Q: How does a small protein grip a surface where exposed hydrophobic side chains lie among charges of both signs and backbone groups that water can satisfy? That is the problem at this site on a laminin G-like domain of Drosophila melanogaster laminin subunit alpha.

The target sequence is: RGLFFNNQKAFVKIFDHFDVGTEMKISFDFRPRDPNGLLFSVHGKNSYAILELVDNTLYFTVKTDLKNIVSTNYKLPNNESFCDGKTRNVQAIKSKFVINIAVDFISSNPGVGNEGSVITRTNRPLFLGGHVAFQRAPGIKTKKSFKGCISKVEVNQRMINITPNMVVGDIWQGYC

The starting minibinder, 63 residues long, is: SATETLRALQGPQKDAARALLLEIAKEKRREQGYSDDDIGPGAGYVFTEADNDEFLARFAALQ

Computed backbone of the complex, before any changes:
């Protein structure tokens, strides 16, 4: 049921066109094996929404246009590692100009944008666990595909059934 | 936290909470030297723990 990611060239394409809009919630369970890796991204011309691990810290960033960028982050308490073998729930949430991350339903401090961040228009694919072209994807810090397990993917409270036609590269069921 | 308060609210109270979050963010950005309308790259503001405490106190006073 879970998907095992362990290949730099692998990713899932959930939608061909995804619009972040005014409200967005992306939720999944994960068990990382690397403290660095892209969890999801979606882009438009001058816009994006990105969730990634960078050195054991989750970063969620939403860029609405050239002037309007908001971010927040989540660090586990007591220098704990996301790579400790535990499965955790992660949520990336946008409500108008306010964003946050939640891990096992404990929320980050909010990132608060400006009125220009209320509606974020994107129109490119929603990628999970990797990207088709990291070097041409603005805003992605890590440049690494996720390694580990992802399961129970929800987008805007809709459970996503990931089928083989959505998968690029070697991603395996059963190792989770 | 301010995030958990916002998530628990609905309707006009949620709108009021968001408006206060924006007001506080603008105050903090102005302390950093930014104008409300001409904000450079990274214009958003990440709340600190102290900012969360300030939000909670001010939001409670609005009730």
């Amino acid at each position: 049921r879970g998907l095992f990611f362990n290949n730099q060239k692998a990713f899932v394409k959930i939608f061909d066109h995804f619009d972040v809009g005014t409200e967005m919630k992306i939720s999944f369970d994960f068990r990382p094996r690397d403290p660095n890796g892209l969890l999801f991204s979606v882009h438009g011309k001058n816009s994006y929404a990105i969730l990634e691990l960078v050195d054991n810290t989750l970063y969620f960033t939403v860029k609405t246009d050239l002037k309007n960028i908001v971010s927040t982050n989540y660090k586990l308490p007591n220098n704990e590692s996301f790579c400790d073998g535990k499965t955790r729930n992660v949520q990336a949430i946008k409500s108008k100009f306010v964003i946050n991350i939640a891990v096992d339903f404990i929320s980050s401090n909010p990132g608060v944008g400006n009125e220009g961040s209320v509606i974020t228009r994107t129109n490119r694919p929603l990628f999970l666990g990797g990207h088709v072209a990291f070097q041409r994807a603005p805003g992605i810090k890590t440049k690494k595909s996720f390694k580990g397990c992802i399961s129970k993917v929800e987008v805007n409270q809709r459970m996503i059934n990931i089928t083989p036609n959505m998968v690029v590269g070697d991603i395996w069921q059963g190792y989770c | 936290s301010a995030t958990e308060t916002l998530r628990a609210l609905q309707g006009p109270q949620k709108d009021a909470a968001r408006a206060l979050l924006l007001e506080i963010a603008k105050e903090k950005r102005r302390e950093q030297g930014y104008s409300d309308d001409d904000i450079g790259p990274g214009a958003g503001y990440v709340f600190t723990e102290a900012d969360n405490d300030e939000f909670l106190a001010r939001f409670a006073a609005l009730q």

A: Every structure and binding change discussed here is a computed prediction, not an observation. In the starting model, the binder's first helix lies against target V98, N100 and S107, and its second covers target K96, F97, V98 and V112. A binder loop makes backbone hydrogen bonds with target I69, P110 and V112, and the last helix reaches target N109. Each variant is compared with the baseline, meaning the best design so far.

Q: So if I introduce N52F, does binding go down?

A: Yes, predicted binding drops sharply. Binder N52, in the last helix, hydrogen-bonds to target N109. Phenylalanine cannot make that bond and needs more room. Either could matter, but the variant has no reliable modelled placement to inspect. N52 stays.

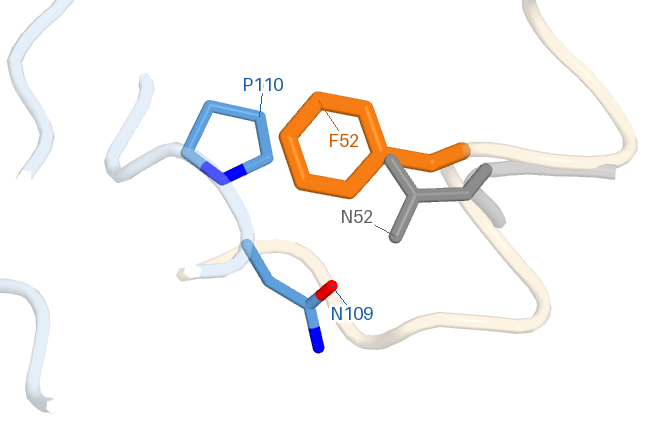
N52F laid onto the earlier design's pose, with the old side chain gray, the new one orange, and target N109 and P110 blue. Dashes in these pictures mark polar contacts in a single prediction; the text counts only contacts that most of the models share.

Q: What is the net effect on binding when the baseline is altered to give L21F/A43G?

A: A large predicted loss, so neither edit is kept. Binder L21, in the second helix, rests on target V98 and V112, while binder loop residue A43 grazes target K67 and I69. A ring might crowd the valines, or glycine might loosen the loop, but the variant's position is too uncertain to tell.

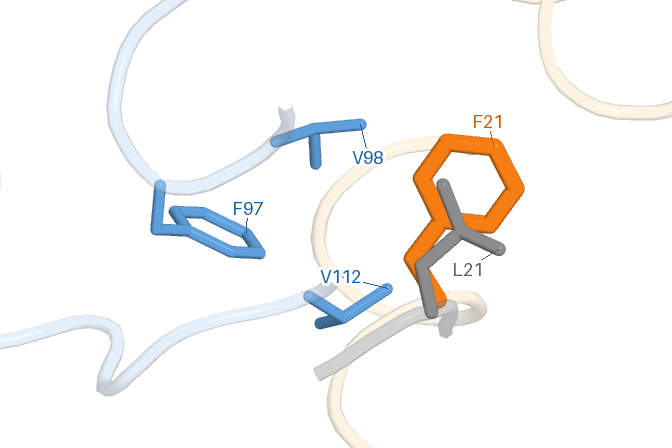
L21F with target F97, V98 and V112.

Q: Does R18L/L21I make this binder stickier to the target?

A: Yes, it is predicted to be stickier. Binder R18, in the second helix, hydrogen-bonds to target S95 but puts a positive charge beside target K96. Leucine gives up that bond and still lies against target K96, F97 and V98, while binder I21 keeps contact with target V98 and V112. Binder D15 gains a salt bridge to target K96 and binder L22 reaches target N114, though binder T3 loses its bond to the target S108 backbone. Relief of charge repulsion is a plausible reason, although neither edit is isolated. The pair enters the baseline.

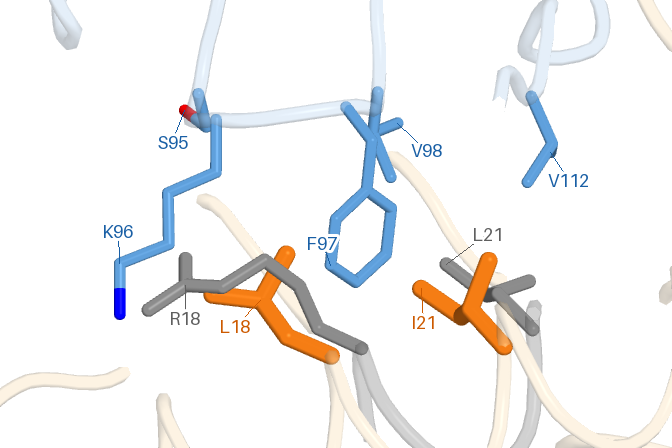
R18L/L21I with target S95, K96, F97, V98 and V112.

Q: Is this binder improved by L6T?

A: It appears not; predicted binding worsens. Binder L6, in the first helix, leans on target V98, whereas threonine finds no lasting partner. It is probably too short and polar to cover that valine, and a new contact between binder E4 and target S107 does not compensate. L6 stays.

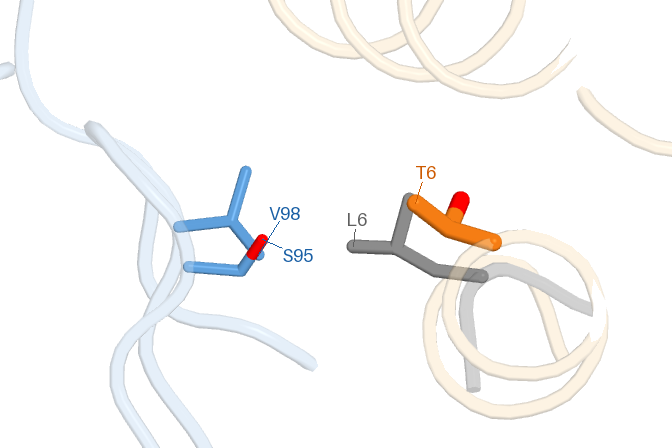
L6T with target S95 and V98.

Q: Does L18A/A43S favour or disfavour binding?

A: It disfavours binding in the model, and the baseline stands. Binder A18 still touches target K96 and F97 but falls short of V98. Binder position 43 skims target I69 as either alanine or serine. Binder T3 picks up contacts with target I93, V98 and I99, but binder R7 leaves target I93 and binder N52 loses its bond to target N109. Reduced hydrophobic coverage is a likely cause, though the edits come together.

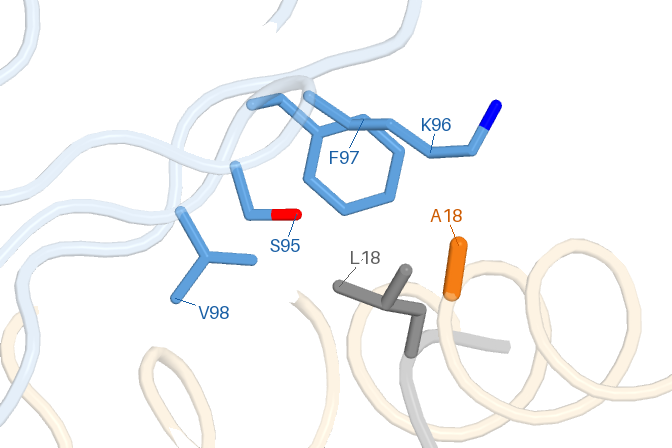
L18A with target S95, K96, F97 and V98.

Q: If I introduce I21V/L22Y, does binding go down?

A: Yes, computed binding falls steeply. The shorter binder V21 keeps target V112 but loses V98. Next to it, Y22 touches target F97, N114 and E115, just as leucine does. The salt bridge from binder K26 to target E115 also disappears, and binder R7 comes near the like charge of target K25. Both packing and electrostatics may suffer, and neither edit carries forward.

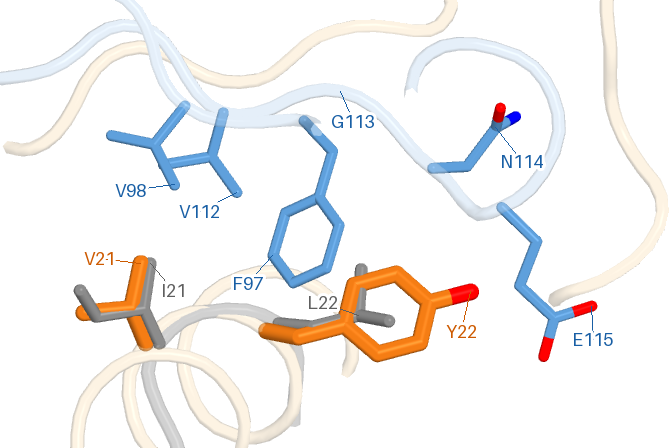
I21V/L22Y with target F97, V98, V112, N114 and E115.

Q: What is the net effect of T3Q/V46H?

A: A large net loss in predicted binding. In the first helix, binder Q3 keeps threonine's contact with target N100 but not S107. In the loop, where binder V46 only brushes the surface, histidine hydrogen-bonds to target T72 and the N109 backbone. Meanwhile binder L18 slips off target V98, so the new bonds may come at the expense of hydrophobic fit elsewhere. The baseline is unchanged.

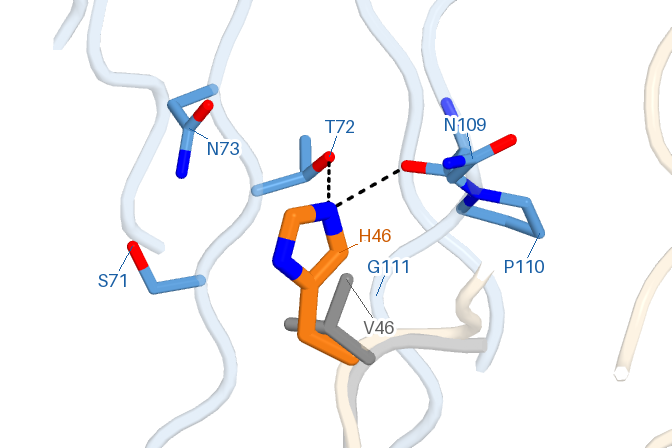
V46H with target S71, T72, N109 and P110.

Q: Does A2V/L18I make the binder stickier?

A: No, it is expected to be much less sticky, and both edits are dropped. Binder V2, in the first helix, settles against target P110, which alanine hardly reaches. But binder I18 loses target V98 while keeping K96 and F97, and binder R7 loses target I93. Isoleucine branches closer to the backbone than leucine, so shape may matter here as well as hydrophobicity, although A2V could share the blame.

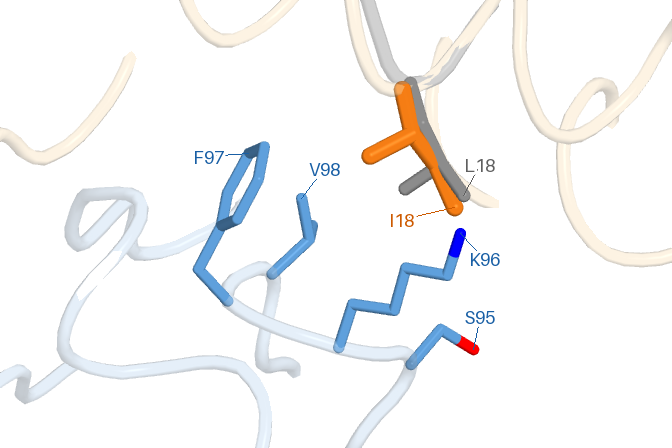
L18I with target S95, K96, F97 and V98.

Q: Is the binder improved by T3A?

A: It appears so; predicted binding rises, and A3 joins the baseline. Binder T3 touches target N100 and S107. Alanine keeps the N100 contact, and neighbouring binder E4 now meets target S107. A small residue that favours helices may let the first helix seat more comfortably, though the contacts alone do not establish that.

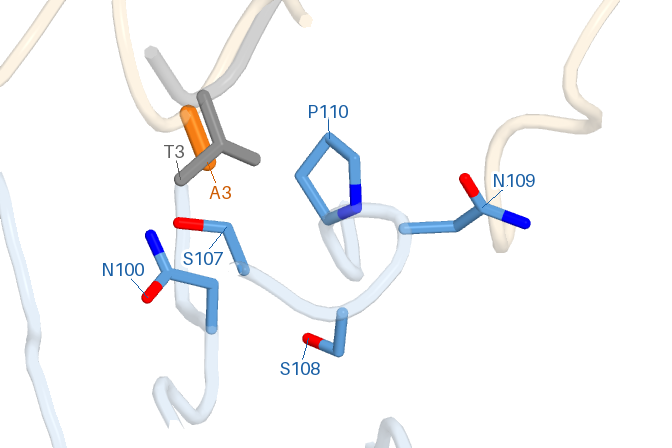
T3A with target N100, S107 and P110.

Q: Does E49D favour or disfavour binding?

A: It does neither in the prediction. Binder E49, in the last helix, only grazes target N109 in this baseline, whereas aspartate hydrogen-bonds to it. Such a bond may gain little over the bonds to water that it replaces. E49 stays.

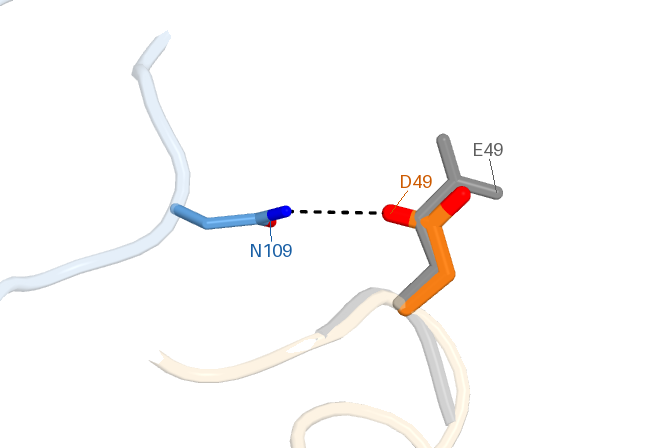
E49D with target N109.

Q: So if I introduce K26H, does binding go down?

A: Yes, modelled binding drops a long way. Binder K26, in the second helix, forms a salt bridge with target E115, while the shorter, mostly neutral histidine holds no stable contact. Binder I21 also loses target V112. The backbone bond of binder G44 switches from target I69 to V112, and binder I39 and A43 meet target N114. This suggests that the charge pair helps align the wider interface. K26 is retained.

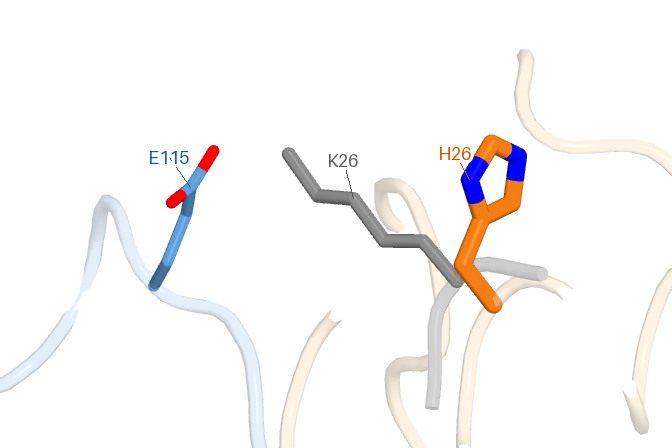
K26H with target E115.

Q: What is the net effect of altering the baseline to K14S/G40S?

A: A net loss in predicted binding, so neither is adopted. Binder K14, in the second helix, pairs with target E23, and binder G40, in the third, skims target K67. Neither serine keeps a contact. Binder D15 also loses its salt bridge to target K96, and binder L18 leaves target V98. Binder R7 shifts its hydrogen bond from target S107 to N100, as binder E4 bonds to target S107. The lost charge pairs seem the likeliest cost, but G40S cannot be cleared.

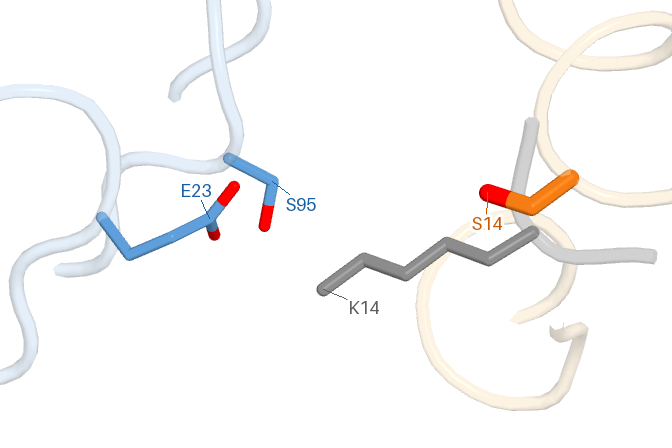
K14S with target E23 and S95.

Q: Does I39S make the binder stickier?

A: No, it is predicted to be about equally sticky. Binder I39, in the third helix, lies against target K67, and serine gives that up. Contact with a flexible lysine side chain is apparently worth little here. The baseline keeps I39.

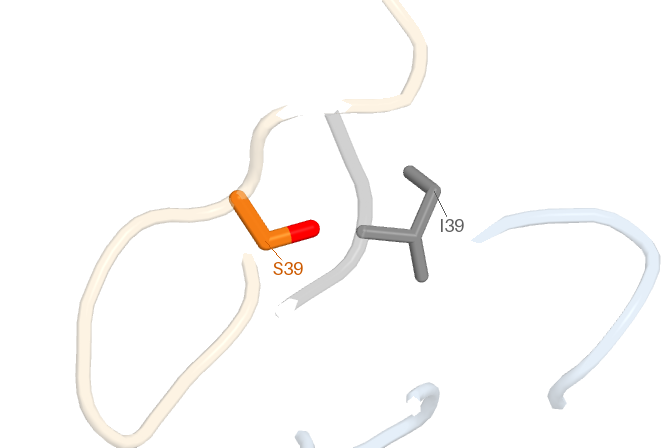
I39S with the old binder laid onto the new pose and no target residue near enough to draw.

Q: Is the binder improved by E4A/A43S?

A: It appears not; predicted binding hardly changes, and the baseline stands. In the first helix, alanine retains only a trace of binder E4's contact with target S107, and binder position 43 still just brushes target I69. Binder D15 loses its salt bridge to target K96 and binder L22 loses target E115. The contacts do not explain why those losses are tolerated.

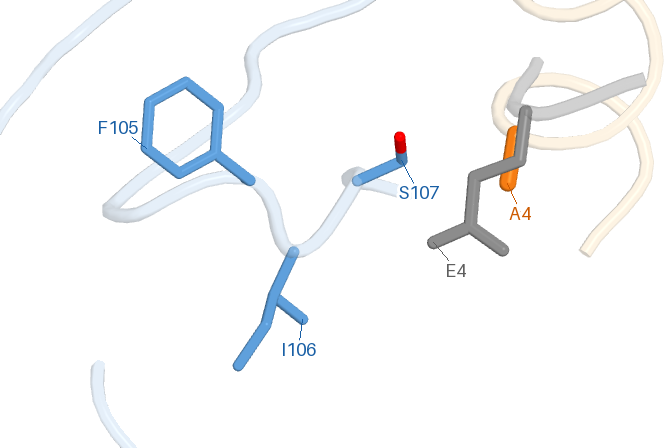
E4A with target F105, I106 and S107.

Q: Does E4A/I39D favour or disfavour binding?

A: Neither, according to the model. Binder A4 again scarcely reaches target S107, and binder D39 gives up isoleucine's contact with target K67. Both positions look peripheral, and neither edit is carried forward.

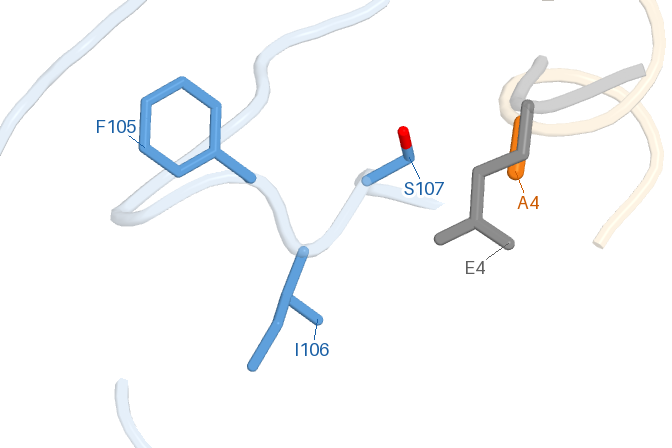
E4A, from the E4A/I39D variant, with target F105, I106 and S107.

Q: If I introduce I39D alone, does binding go down?

A: No, predicted binding holds steady. This time binder D39 lies against target K67, as isoleucine does, but the opposite charges form no salt bridge. Binder position 39 seems to matter little whether or not it touches that lysine, and I39 remains.

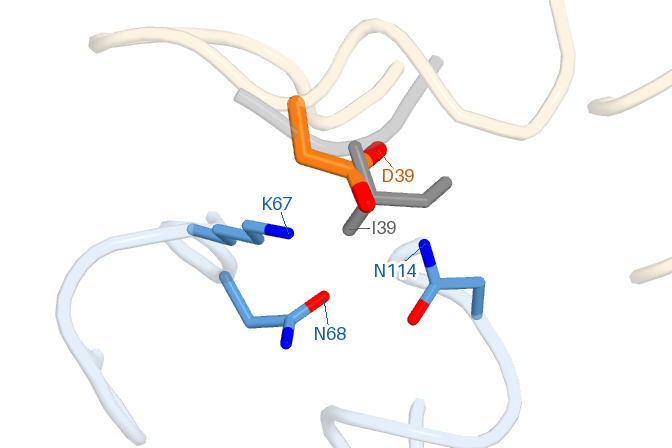
I39D with target K67, N68 and N114.

Q: What is the net effect of R7N/P41N?

A: A net gain in predicted binding, making this the new baseline. Binder R7, in the first helix, touches target I93 and hydrogen-bonds to S107, whereas asparagine bonds to target N100. In the loop, binder position 41 goes from grazing target L66 and I69 to grazing K67. Binder K14 also gains a hydrogen bond to target S95. The shorter polar side chain may fit better, or removing proline may relax the loop, and the pair does not separate these effects.

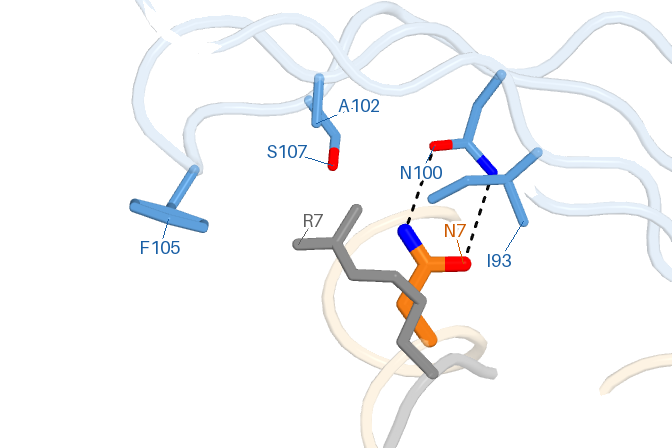
R7N with target I93, N100 and S107.

Q: Which design comes out best overall?

A: The one carrying T3A/R7N/R18L/L21I/P41N. It is predicted to bind far better than the start, and its interface is modelled with confidence.

Its sequence is: SAAETLNALQGPQKDAALALILEIAKEKRREQGYSDDDIGNGAGYVFTEADNDEFLARFAALQ

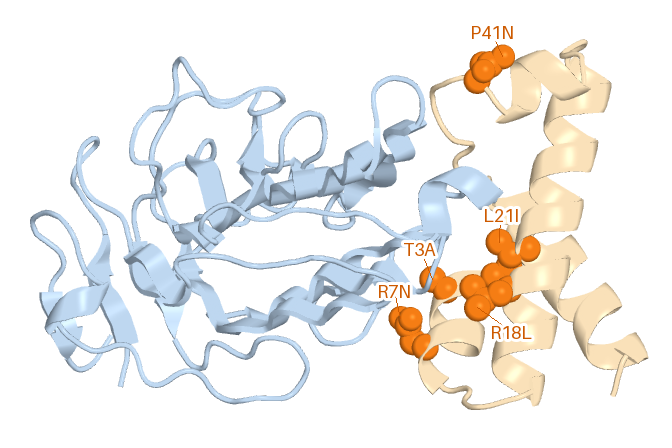
The whole final complex, with the target pale blue, the binder pale orange, and side chains that differ from the start as orange spheres.

Q: What does this target want from a binder?

A: The predictions favour well-fitted aliphatic side chains over target F97, V98 and V112: leucine at binder positions 6, 18 and 22, and isoleucine at 21. Every variant modelled as losing a contact with target V98 fares worse, though most carry paired edits.

Around that patch, they favour complementary charges, most clearly binder K26 against target E115 and probably binder K14 against target E23. Binder D15 pairs with target K96 but seems less essential. Near target N100, the preferred binder has alanine at 3 and, less certainly, asparagine at 7. It also keeps binder N52 for target N109, and a loop whose backbone bonds to target K67, I69, P110 and V112.

The predictions argue against phenylalanine at binder position 52, threonine at 6 and histidine at 26. On the weaker evidence of paired edits, they discourage a positive charge at 18 and aromatic rings at 21 or 22. Binder positions 4, 39 and 49 tolerate the changes tried, and an extra hydrogen bond does not by itself promise stronger predicted binding.